Interviewer: The target is a secretion system C-terminal sorting domain-containing protein from unclassified Flavobacteriales, and the binder is a 63-residue minibinder.
Target sequence: MTTVDLTVTNASLTLTANQSGATYTWLDCNNGNSVVGNLQSYTATVNGDYAVEITFGSCVNTSARENITGVGIKEITNNIVSIYPNPSTGLFRVNFGNNNSTINYSIISVEGKVVKYEKTNANTTIIDLSNESKGIYFVKITDENNIFIKKLVLE
Starting binder sequence: DEEERYRKQFVEALMLLEKQDLKKAEEILEELMKEFIKYNGADSELYRIVSELYRDVREELKQ

Here is the predicted structure of the unmutated complex.
Amino acid sequence: MTTVDLTVTNASLTLTANQSGATYTWLDCNNGNSVVGNLQSYTATVNGDYAVEITFGSCVNTSARENITGVGIKEITNNIVSIYPNPSTGLFRVNFGNNNSTINYSIISVEGKVVKYEKTNANTTIIDLSNESKGIYFVKITDENNIFIKKLVLE
Amino acid sequence: DEEERYRKQFVEALMLLEKQDLKKAEEILEELMKEFIKYNGADSELYRIVSELYRDVREELKQ
């Protein structure tokens, strides 16, 4: 008698079917059960509920739904912070995204000088470099857990 | 000259951090700190910025 293991292990947004030697079909339960993978493991790229259809021998069984949250949080240090326009003639609008953290930012010249330093709890700010020499600068943005650096072009 | 080389390495570290390559950036920053201590002393404004950046990078790498 063949028993199918329908349990799924979730580690770091990667779901692994615990039954080996089977055929796997990963389903996005929030998108009409669309197929998103066919390996024993699947790494989610979108938050949502996922299940795996496991075919072992002549038996086809589907796992319970596994809810995935936190997609994008680890990517967000680069993808949430946006700066525009860049290049700019003076004003750079910075969007830090949704946060509950104090954000520190500093503007550093290529000569190694800190031109500006601020702390903010706001989700957006404006960096005004209109009185600075044209050229390349870097903004260093830090919160509790992350550092993000972006090149600024002042023209 | 030596100042221009240090500034070039500093900019390289910043570019690596922009690409989220923290380990390579940490290596360059550590090397810069060693060279500043050996040849220029630890009192320069660039050294201070490099050391602060190094500490920030190491804090993130602990995560």
How does the starting design sit?

Designer: Two of its helices do the touching. On helix 1, Phe10, Val11, Leu14, Met15 and Leu17 lay a greasy stripe over the target's Ile108, Val110, Phe138 and Ile149. Arg7 hydrogen-bonds to the backbone of the target's Glu111, and Glu18 to that of Lys151. On helix 3, Ile49 rests on Gly112, Lys113 and Val114, Asp56 forms a salt bridge with Lys140, and Glu60 lies against Asn146 and Ile147.

Interviewer: How solid is that picture?

Designer: It is all computed, never measured: the structures are models, and every verdict on binding comes from a predicted interface score.

Interviewer: The first mutant has asparagine in place of Leu17, serine in place of Gln20, tryptophan in place of Val57 and leucine in place of Glu60. What do the old residues do?

Designer: Leu17 covers Ile149 and Glu60 lies on Asn146 and Ile147, while Gln20 and Val57 only graze the target. The mutant scores far below the start, which remains the running best. The model finds no placement it trusts, so there are no new contacts to read. One likely factor is asparagine's polar side chain facing greasy Ile149.

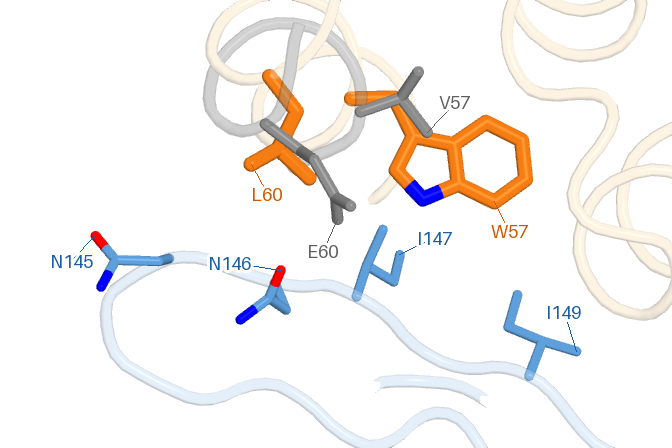
Leucine in place of Glu60 and tryptophan in place of Val57, near target residues Asn145, Asn146, Ile147 and Ile149 (blue), with old side chains gray, new ones orange, and the mutant laid onto the earlier design's pose. The close-ups each come from a single predicted structure, whose polar contacts are dashed; the text follows the consensus of the predictions, so the two can differ.

Interviewer: Next, tyrosine in place of Arg7, glutamate in place of Gln20 and aspartate in place of Glu60. Arg7 is the residue beside Glu111. Does the mutant hold up?

Designer: By the model it is far less likely to bind, and the start stays the running best. Again no trustworthy pose emerges, so Arg7's hydrogen bond, Gln20's light touch on Asn78 and Phe148, and Glu60's contacts have no visible replacement. Tyrosine lacks the positive charge that suits a neighbor like Glu111, which may contribute.

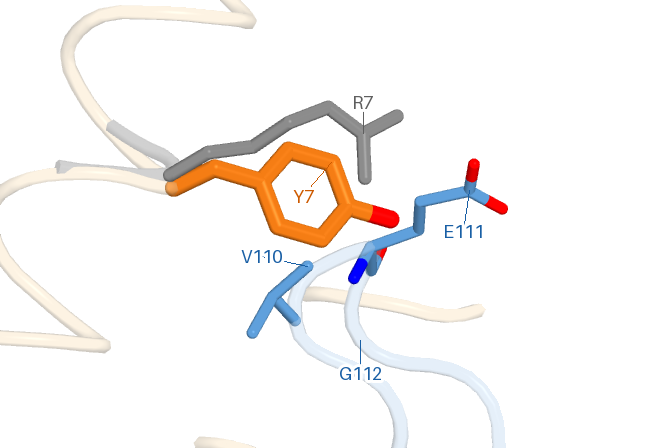
Tyrosine in place of Arg7, near target residues Val110, Glu111 and Gly112, with the mutant laid onto the earlier design's pose.

Interviewer: Now leucine in place of Arg7, methionine in place of Leu17 and tyrosine in place of Glu60. The old residues touch Glu111, Ile149, and the Asn146–Ile147 pair.

Designer: This one scores below the running best, so the start is kept. Leu7 still leans on Glu111 but loses the hydrogen bond. Met17 reaches both Ile147 and Ile149, Tyr60 keeps only Ile147, and Glu18 drops its contact with Ile149. An uncharged leucine beside an acid is probably a poor trade, though the three mutations can't be separated.

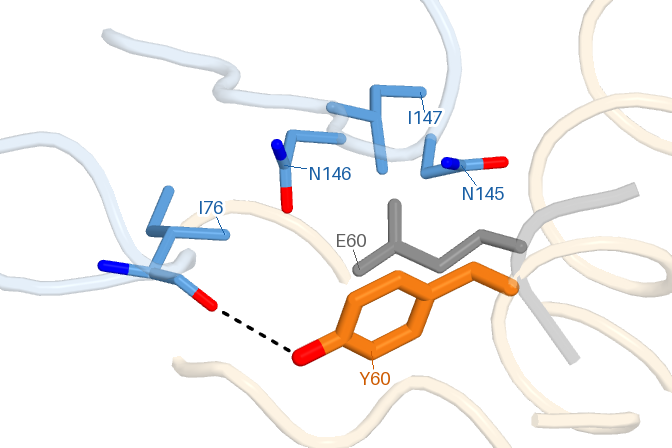
Tyrosine in place of Glu60, near target residues Ile76, Asn145, Asn146 and Ile147.

Interviewer: What about lysine in place of Glu18, arginine in place of Glu45, methionine in place of Leu53 and leucine in place of Gln63?

Designer: Glu18 sits among Ile149, Lys150 and Lys151, Glu45 lies on Lys113, Leu53 on Lys140, and Gln63 skims Asn145. The mutant scores level with the start, which stays the running best. Yet the binder takes up a different pose, in which none of the four new residues holds a lasting contact. Two acids near lysines have become bases, so repulsion may favor the move; the contacts don't explain the level score.

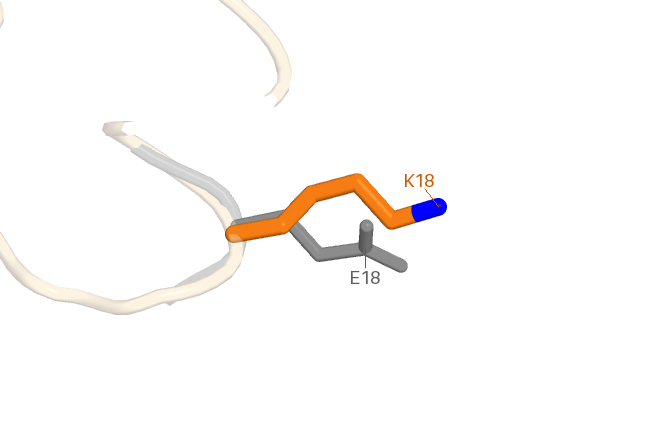
Lysine in place of Glu18, with the old binder laid onto the new pose; no target residue is close enough to be drawn.

Interviewer: Then tyrosine in place of Phe10, aspartate in place of Glu18 and threonine in place of Gln20. Phe10 covers Ile108 and Gly112. Are these small changes?

Designer: Small on paper, but the mutant scores below the start, still the running best. Tyr10 keeps both of Phe10's contacts. Asp18 keeps the hydrogen bond to the backbone of Lys151 but loses Ile149 and Lys150, perhaps because its side chain is shorter. Thr20 touches nothing lasting. The pose shifts: Leu14 gains Ile108, while Ile49 loses Gly112 and Lys113.

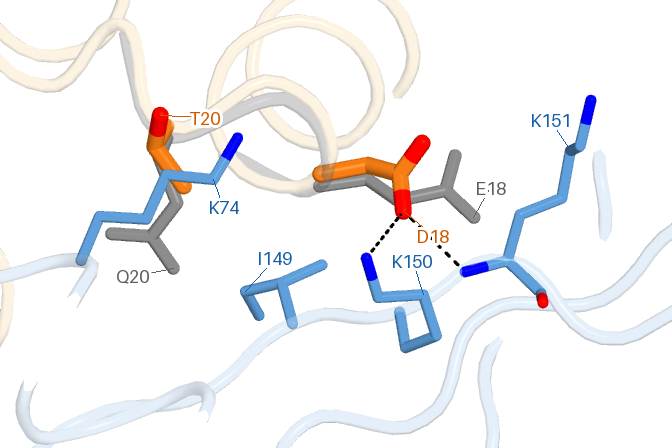
Aspartate in place of Glu18 and threonine in place of Gln20, near target residues Lys74, Ile149, Lys150 and Lys151, with the old binder laid onto the new pose.

Interviewer: Isoleucine in place of Val11, tyrosine in place of Leu14 and histidine in place of Gln20?

Designer: Val11 rests on Val110 and Phe138, Leu14 on Phe138, and Gln20 barely meets Asn78 and Phe148. The mutant scores far below the running best, so the start holds. The model commits to no pose. Tyrosine's bulk and hydroxyl may fit badly at position 14, but nothing here isolates it.

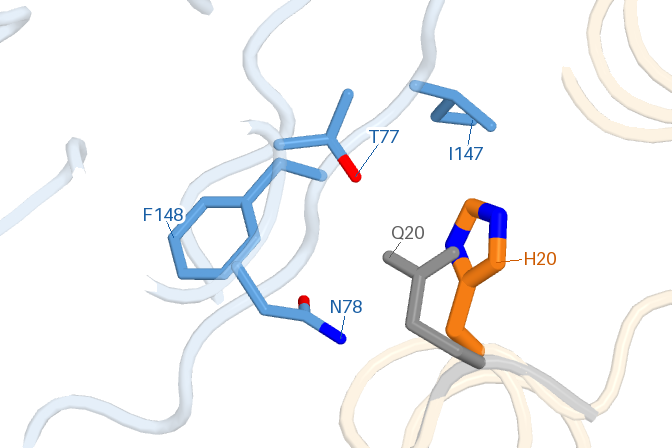
Histidine in place of Gln20, near target residues Thr77, Asn78, Ile147 and Phe148, with the mutant laid onto the earlier design's pose.

Interviewer: Another set: leucine in place of Phe10, aspartate in place of Met15, and tyrosine in place of both Leu53 and Glu60. Met15 faces Phe138, and Leu53 faces Lys140.

Designer: By the model this mutant is less likely to bind, and the start remains the running best. That comes despite new contacts: Tyr53 touches Ile108, Lys140 and Ile149, and Tyr60 spreads over Lys74, Asn145, Asn146 and Ile147, with a hydrogen bond to the backbone of Lys74. Asp15 pairs with Lys151, and Leu10 loses Phe10's contacts. Swapping greasy Met15 for a charge gives up its cover on Phe138, a plausible cost.

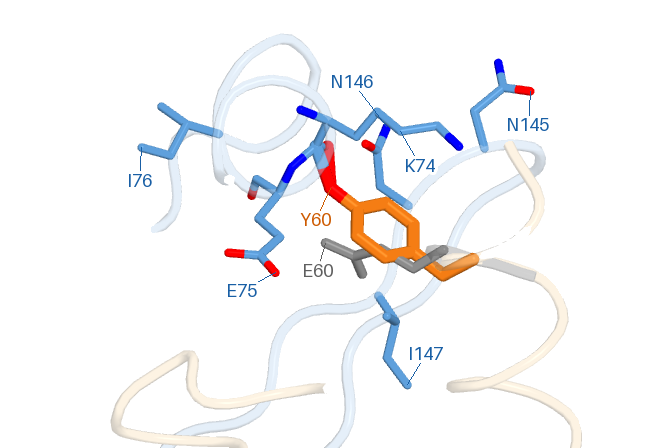
Tyrosine in place of Glu60, near target residues Lys74, Glu75, Ile76, Asn145, Asn146 and Ile147, with the old binder laid onto the new pose.

Interviewer: Histidine in place of Leu53, tyrosine in place of Asp56, tyrosine in place of Glu60 and asparagine in place of Gln63. Which old contact matters most to watch?

Designer: Asp56, with its salt bridge to Lys140; Leu53 also lies on that lysine, Glu60 is on Asn146 and Ile147, and Gln63 skims Asn145. The mutant scores far below the start, which stays the running best, and no pose is trusted. Tyrosine has no negative charge to offer Lys140, a likely part of the loss.

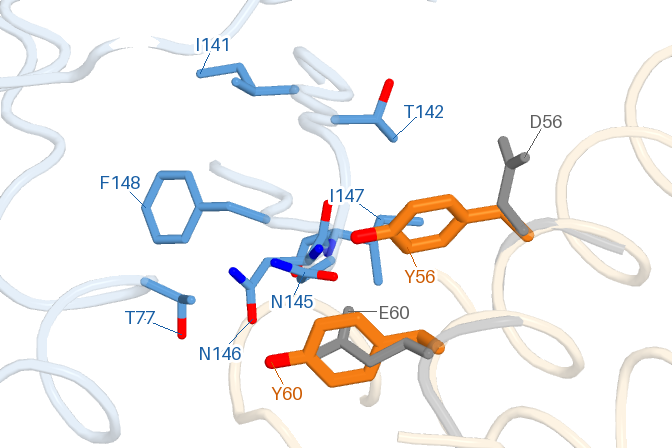
Tyrosine in place of Asp56 and of Glu60, near target residues Thr77, Ile141, Thr142, Asn145, Asn146, Ile147 and Phe148, with the mutant laid onto the earlier design's pose.

Interviewer: Now methionine in place of Glu4, valine in place of Leu17, arginine in place of Gln20 and glutamate in place of Asp56. Glu4 touches nothing, and the others meet Ile149, Asn78 with Phe148, and Lys140.

Designer: This mutant scores above the start and becomes the running best, so all four mutations carry forward. Val17 touches Ile147 as well as Ile149. Arg20 hydrogen-bonds to the backbone of Ile147, despite sitting near the like charge of Lys74. Glu56 keeps the salt bridge with Lys140 and adds Thr142; keeping the acid there probably helps. Met4 still touches nothing. The pose shifts too, with Leu14 now reaching Ile108 and Ile149, so no single mutation earns the credit.

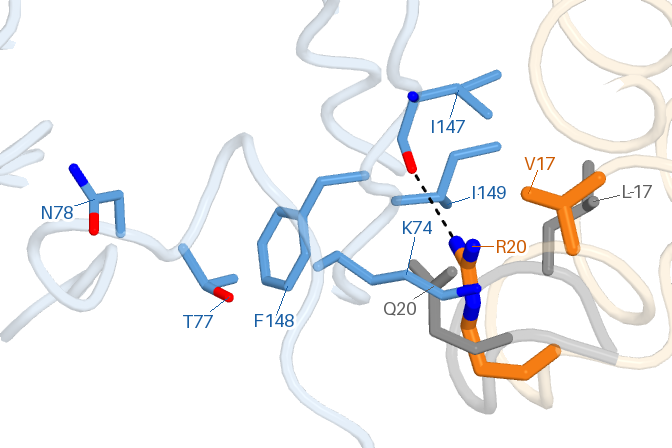
Arginine in place of Gln20 and valine in place of Leu17, near target residues Lys74, Thr77, Asn78, Ile147, Phe148 and Ile149.

Interviewer: On that new background, tyrosine in place of Leu14, tyrosine in place of Val17 and asparagine in place of Glu60?

Designer: Leu14 now covers Ile108, Phe138 and Ile149, Val17 covers Ile147 and Ile149, and Glu60 has a salt bridge with Lys74 and a hydrogen bond to the backbone of Ile147. The mutant scores far below the running best, which is unchanged. The prediction offers no dependable pose. Two bulky, partly polar tyrosines probably sit poorly among those isoleucines, and asparagine cannot replace Glu60's charge.

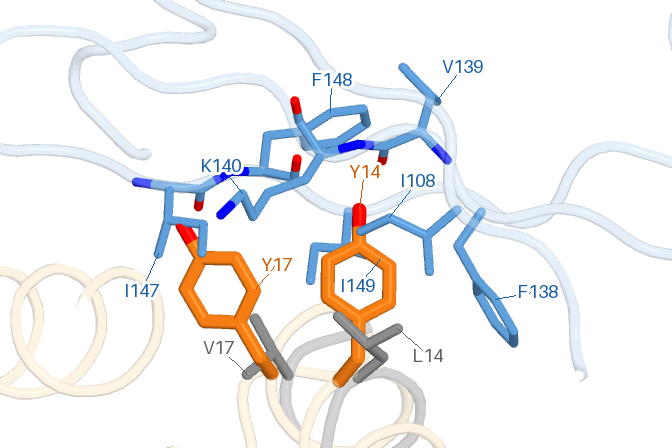
Tyrosine in place of Leu14 and of Val17, near target residues Ile108, Phe138, Val139, Lys140, Ile147, Phe148 and Ile149, with the mutant laid onto the earlier design's pose.

Interviewer: Glutamine in place of Leu14, aspartate in place of Glu18, isoleucine in place of Arg20 and asparagine in place of Gln63. Glu18 rests on Ile149 here, and Gln63 hydrogen-bonds to the backbone of Asn145.

Designer: Far less likely to bind, by the model; the running best stands. With no reliable pose, the fate of Leu14's greasy contacts and Arg20's hydrogen bond can't be seen. A polar glutamine among Ile108, Phe138 and Ile149 is one reasonable suspect.

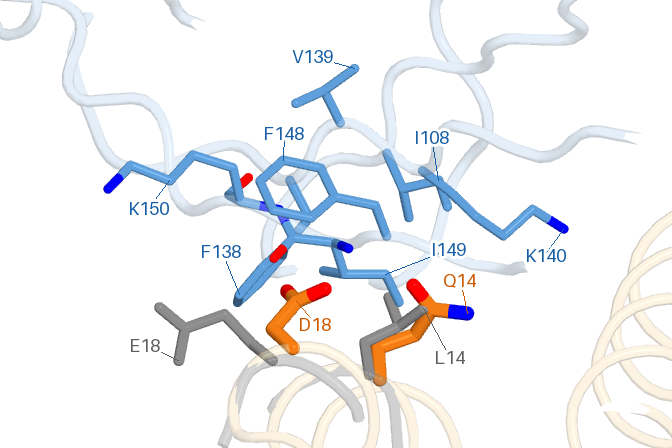
Glutamine in place of Leu14 and aspartate in place of Glu18, near target residues Ile108, Phe138, Val139, Lys140, Phe148, Ile149 and Lys150, with the mutant laid onto the earlier design's pose.

Interviewer: Threonine in place of Val11, arginine in place of Leu14 and leucine in place of Ile49. Val11 sits on Val110 and Phe138, and Ile49 now on Val114. What then?

Designer: The score comes out even with the running best, which is kept. But the pose is a different one, and none of the three new residues finds a lasting partner. A charged arginine is unlikely to suit Leu14's greasy site, which fits the move, but the contacts don't say why the score holds.

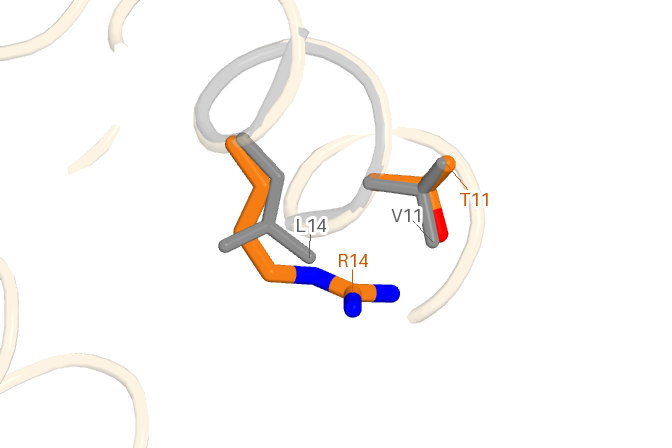
Threonine in place of Val11 and arginine in place of Leu14, with the old binder laid onto the new pose; no target residue is close enough to be drawn.

Interviewer: Lysine in place of Leu14, asparagine in place of Val17, valine in place of Arg20 and threonine in place of Glu59?

Designer: Leu14 and Val17 are the greasy cover over Ile108, Phe138, Ile147 and Ile149; Arg20 holds the backbone of Ile147, and Glu59 just brushes Asn145. The mutant falls far below the running best, which stays, and the model gives no convincing pose. Placing a charge and a polar amide on that greasy patch is the likeliest trouble.

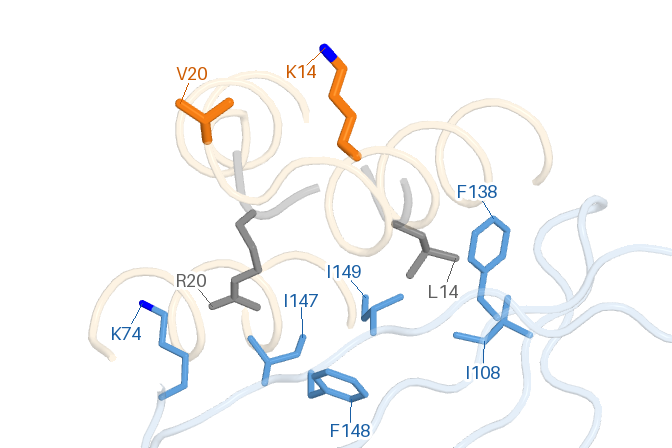
Lysine in place of Leu14 and valine in place of Arg20, near target residues Lys74, Ile108, Phe138, Ile147, Phe148 and Ile149, with the mutant laid onto the earlier design's pose.

Interviewer: Glutamine in place of Glu18, methionine in place of Arg20 and serine in place of Glu52, the residue that forms a salt bridge with Lys140?

Designer: It scores far below the running best, so nothing carries forward. Here the contacts are readable. Gln18 keeps Ile149 and hydrogen-bonds to the backbone of Lys151. Met20 touches nothing lasting, so Arg20's hydrogen bond to Ile147 is gone. Ser52 hardly reaches Lys140, and Val17 and Glu60 each lose a contact with Ile147. Losing the acid opposite Lys140 probably hurts, alongside the loss of Arg20.

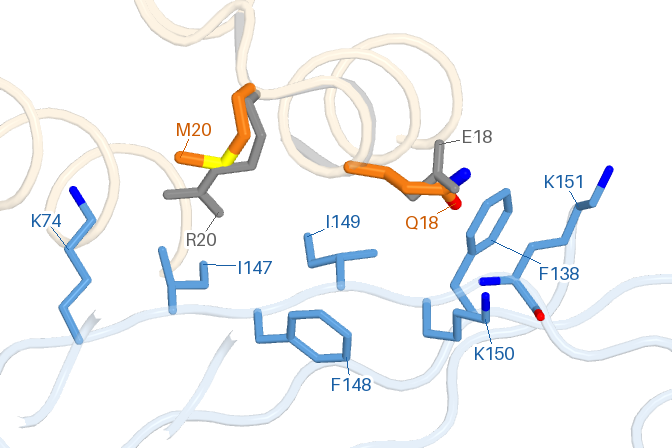
Glutamine in place of Glu18 and methionine in place of Arg20, near target residues Lys74, Phe138, Ile147, Phe148, Ile149, Lys150 and Lys151.

Interviewer: Lysine in place of Arg7, methionine in place of Leu14 and methionine in place of Glu60. Arg7 now touches Glu111 and Lys113 and hydrogen-bonds to the backbone of Gly112.

Designer: No real change in score, so the running best stays. Lys7 makes a salt bridge with Glu111, and Met14 keeps Phe138 and Ile149 but not Ile108. Met60 still covers Ile147 but loses Glu60's salt bridge with Lys74 and its hydrogen bond. Glu18 gains a salt bridge with Lys150. Perhaps the charge lost at position 60 offsets gains elsewhere.

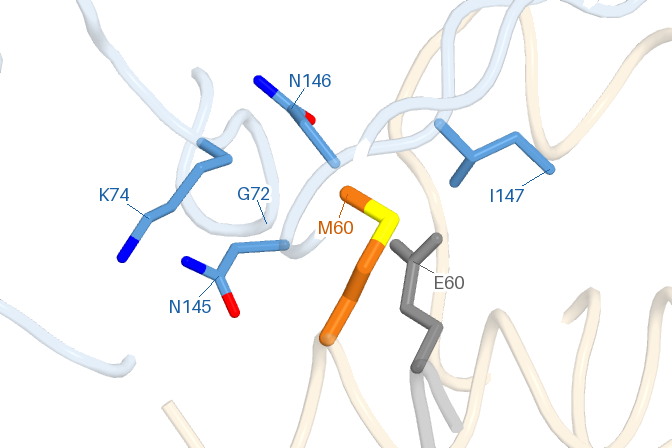
Methionine in place of Glu60, near target residues Gly72, Lys74, Asn145, Asn146 and Ile147.

Interviewer: Tryptophan in place of Phe10, aspartate in place of Glu18 and alanine in place of Leu53?

Designer: Phe10 covers Ile108 and Gly112, Glu18 rests on Ile149, and Leu53 lightly meets Lys140, Ile147 and Ile149. The mutant scores far below the running best, which is retained, and the model has no pose it stands behind. Tryptophan may simply be too large for Phe10's place, though the other two mutations could share the blame.

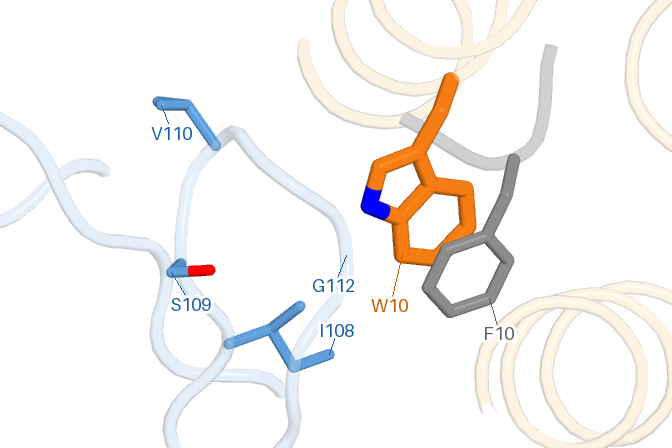
Tryptophan in place of Phe10, near target residues Ile108, Ser109, Val110 and Gly112.

Interviewer: Phenylalanine in place of Leu14, asparagine in place of Leu53, proline in place of Glu56 and histidine in place of Glu60. Glu56 pairs with Lys140 and touches Thr142.

Designer: By the model, far less likely to bind; the running best is untouched. No pose is trusted, so the new contacts are unknown. Proline tends to break a helix, and it also removes the acid facing Lys140, so it is a strong suspect, if not a proven one.

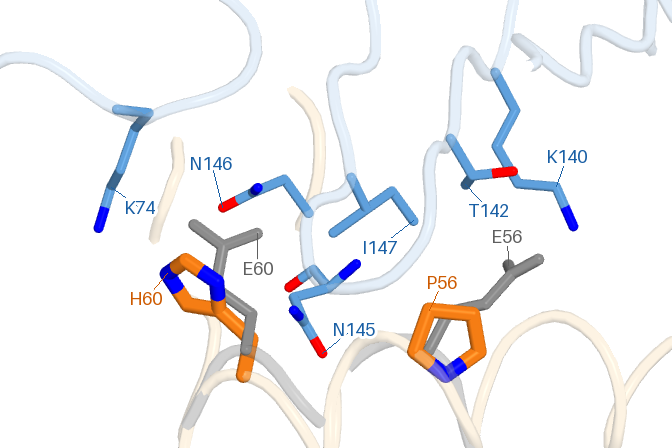
Histidine in place of Glu60 and proline in place of Glu56, near target residues Lys74, Lys140, Thr142, Asn145, Asn146 and Ile147, with the mutant laid onto the earlier design's pose.

Interviewer: Lysine in place of Arg7 and methionine in place of Leu14 again, now with threonine in place of Ile49, which rests on Val114. Glu60 is left alone.

Designer: The mutant scores above the running best and replaces it. Lys7 stays on Glu111, and Met14 keeps all three of Leu14's partners: Ile108, Phe138 and Ile149. Thr49 touches Ile108 and hydrogen-bonds to the backbone of Gly112, something isoleucine's side chain cannot do. Glu18 gains a salt bridge with Lys150. The earlier mutant with the same lysine and methionine, but Met60 and the old Ile49, only drew level. So the gain goes with having Thr49, keeping Glu60, or both.

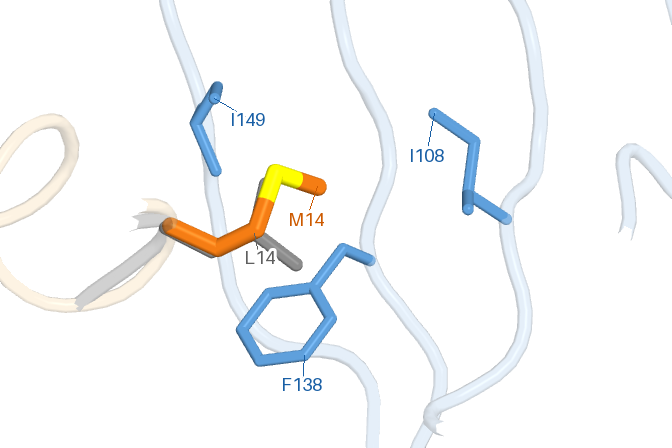
Methionine in place of Leu14, near target residues Ile108, Phe138 and Ile149, with the old binder laid onto the new pose.

Interviewer: Which design ends up on top?

Designer: That last mutant, which scores far above the start.
Final binder sequence: DEEMRYKKQFVEAMMLVEKRDLKKAEEILEELMKEFIKYNGADSELYRTVSELYREVREELKQ

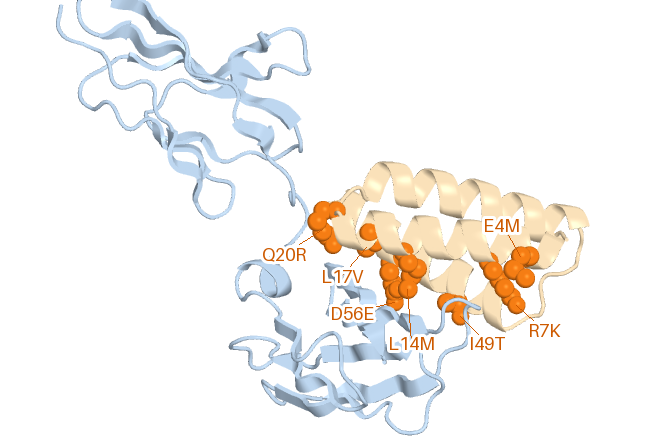
The whole final complex, with the target pale blue, the binder pale orange, and the side chains that differ from the start as orange spheres.

Interviewer: So what does this target want from a binder?

Designer: The predictions favor a greasy stripe on helix 1: Phe10, Val11, Met14, Met15 and Val17 over the target's Ile108, Val110, Phe138, Ile147 and Ile149. Position 14 favors a flexible, greasy side chain: leucine and methionine serve, while tyrosine, phenylalanine, glutamine and lysine appear only in mutants that score far lower, and arginine in one that changes pose. At position 17, asparagine and tyrosine fare no better.

Around that stripe, charges should be matched. Glutamates at 52 and 56 face Lys140, and Glu18 faces Lys150; aspartate at 18 occurs only in lower-scoring mutants. A base at position 7 suits Glu111, and Arg20 holds the backbone of Ile147. Glu60 also bonds there, and no replacement for it is ever carried forward. Thr49 adds a hydrogen bond to the backbone of Gly112.

What to avoid is polar or charged side chains within the stripe, lost acids opposite the lysines, and proline within helix 3. Since the mutations always come in groups, these are leanings of the model, not proven rules, and whether the design really binds is unknown.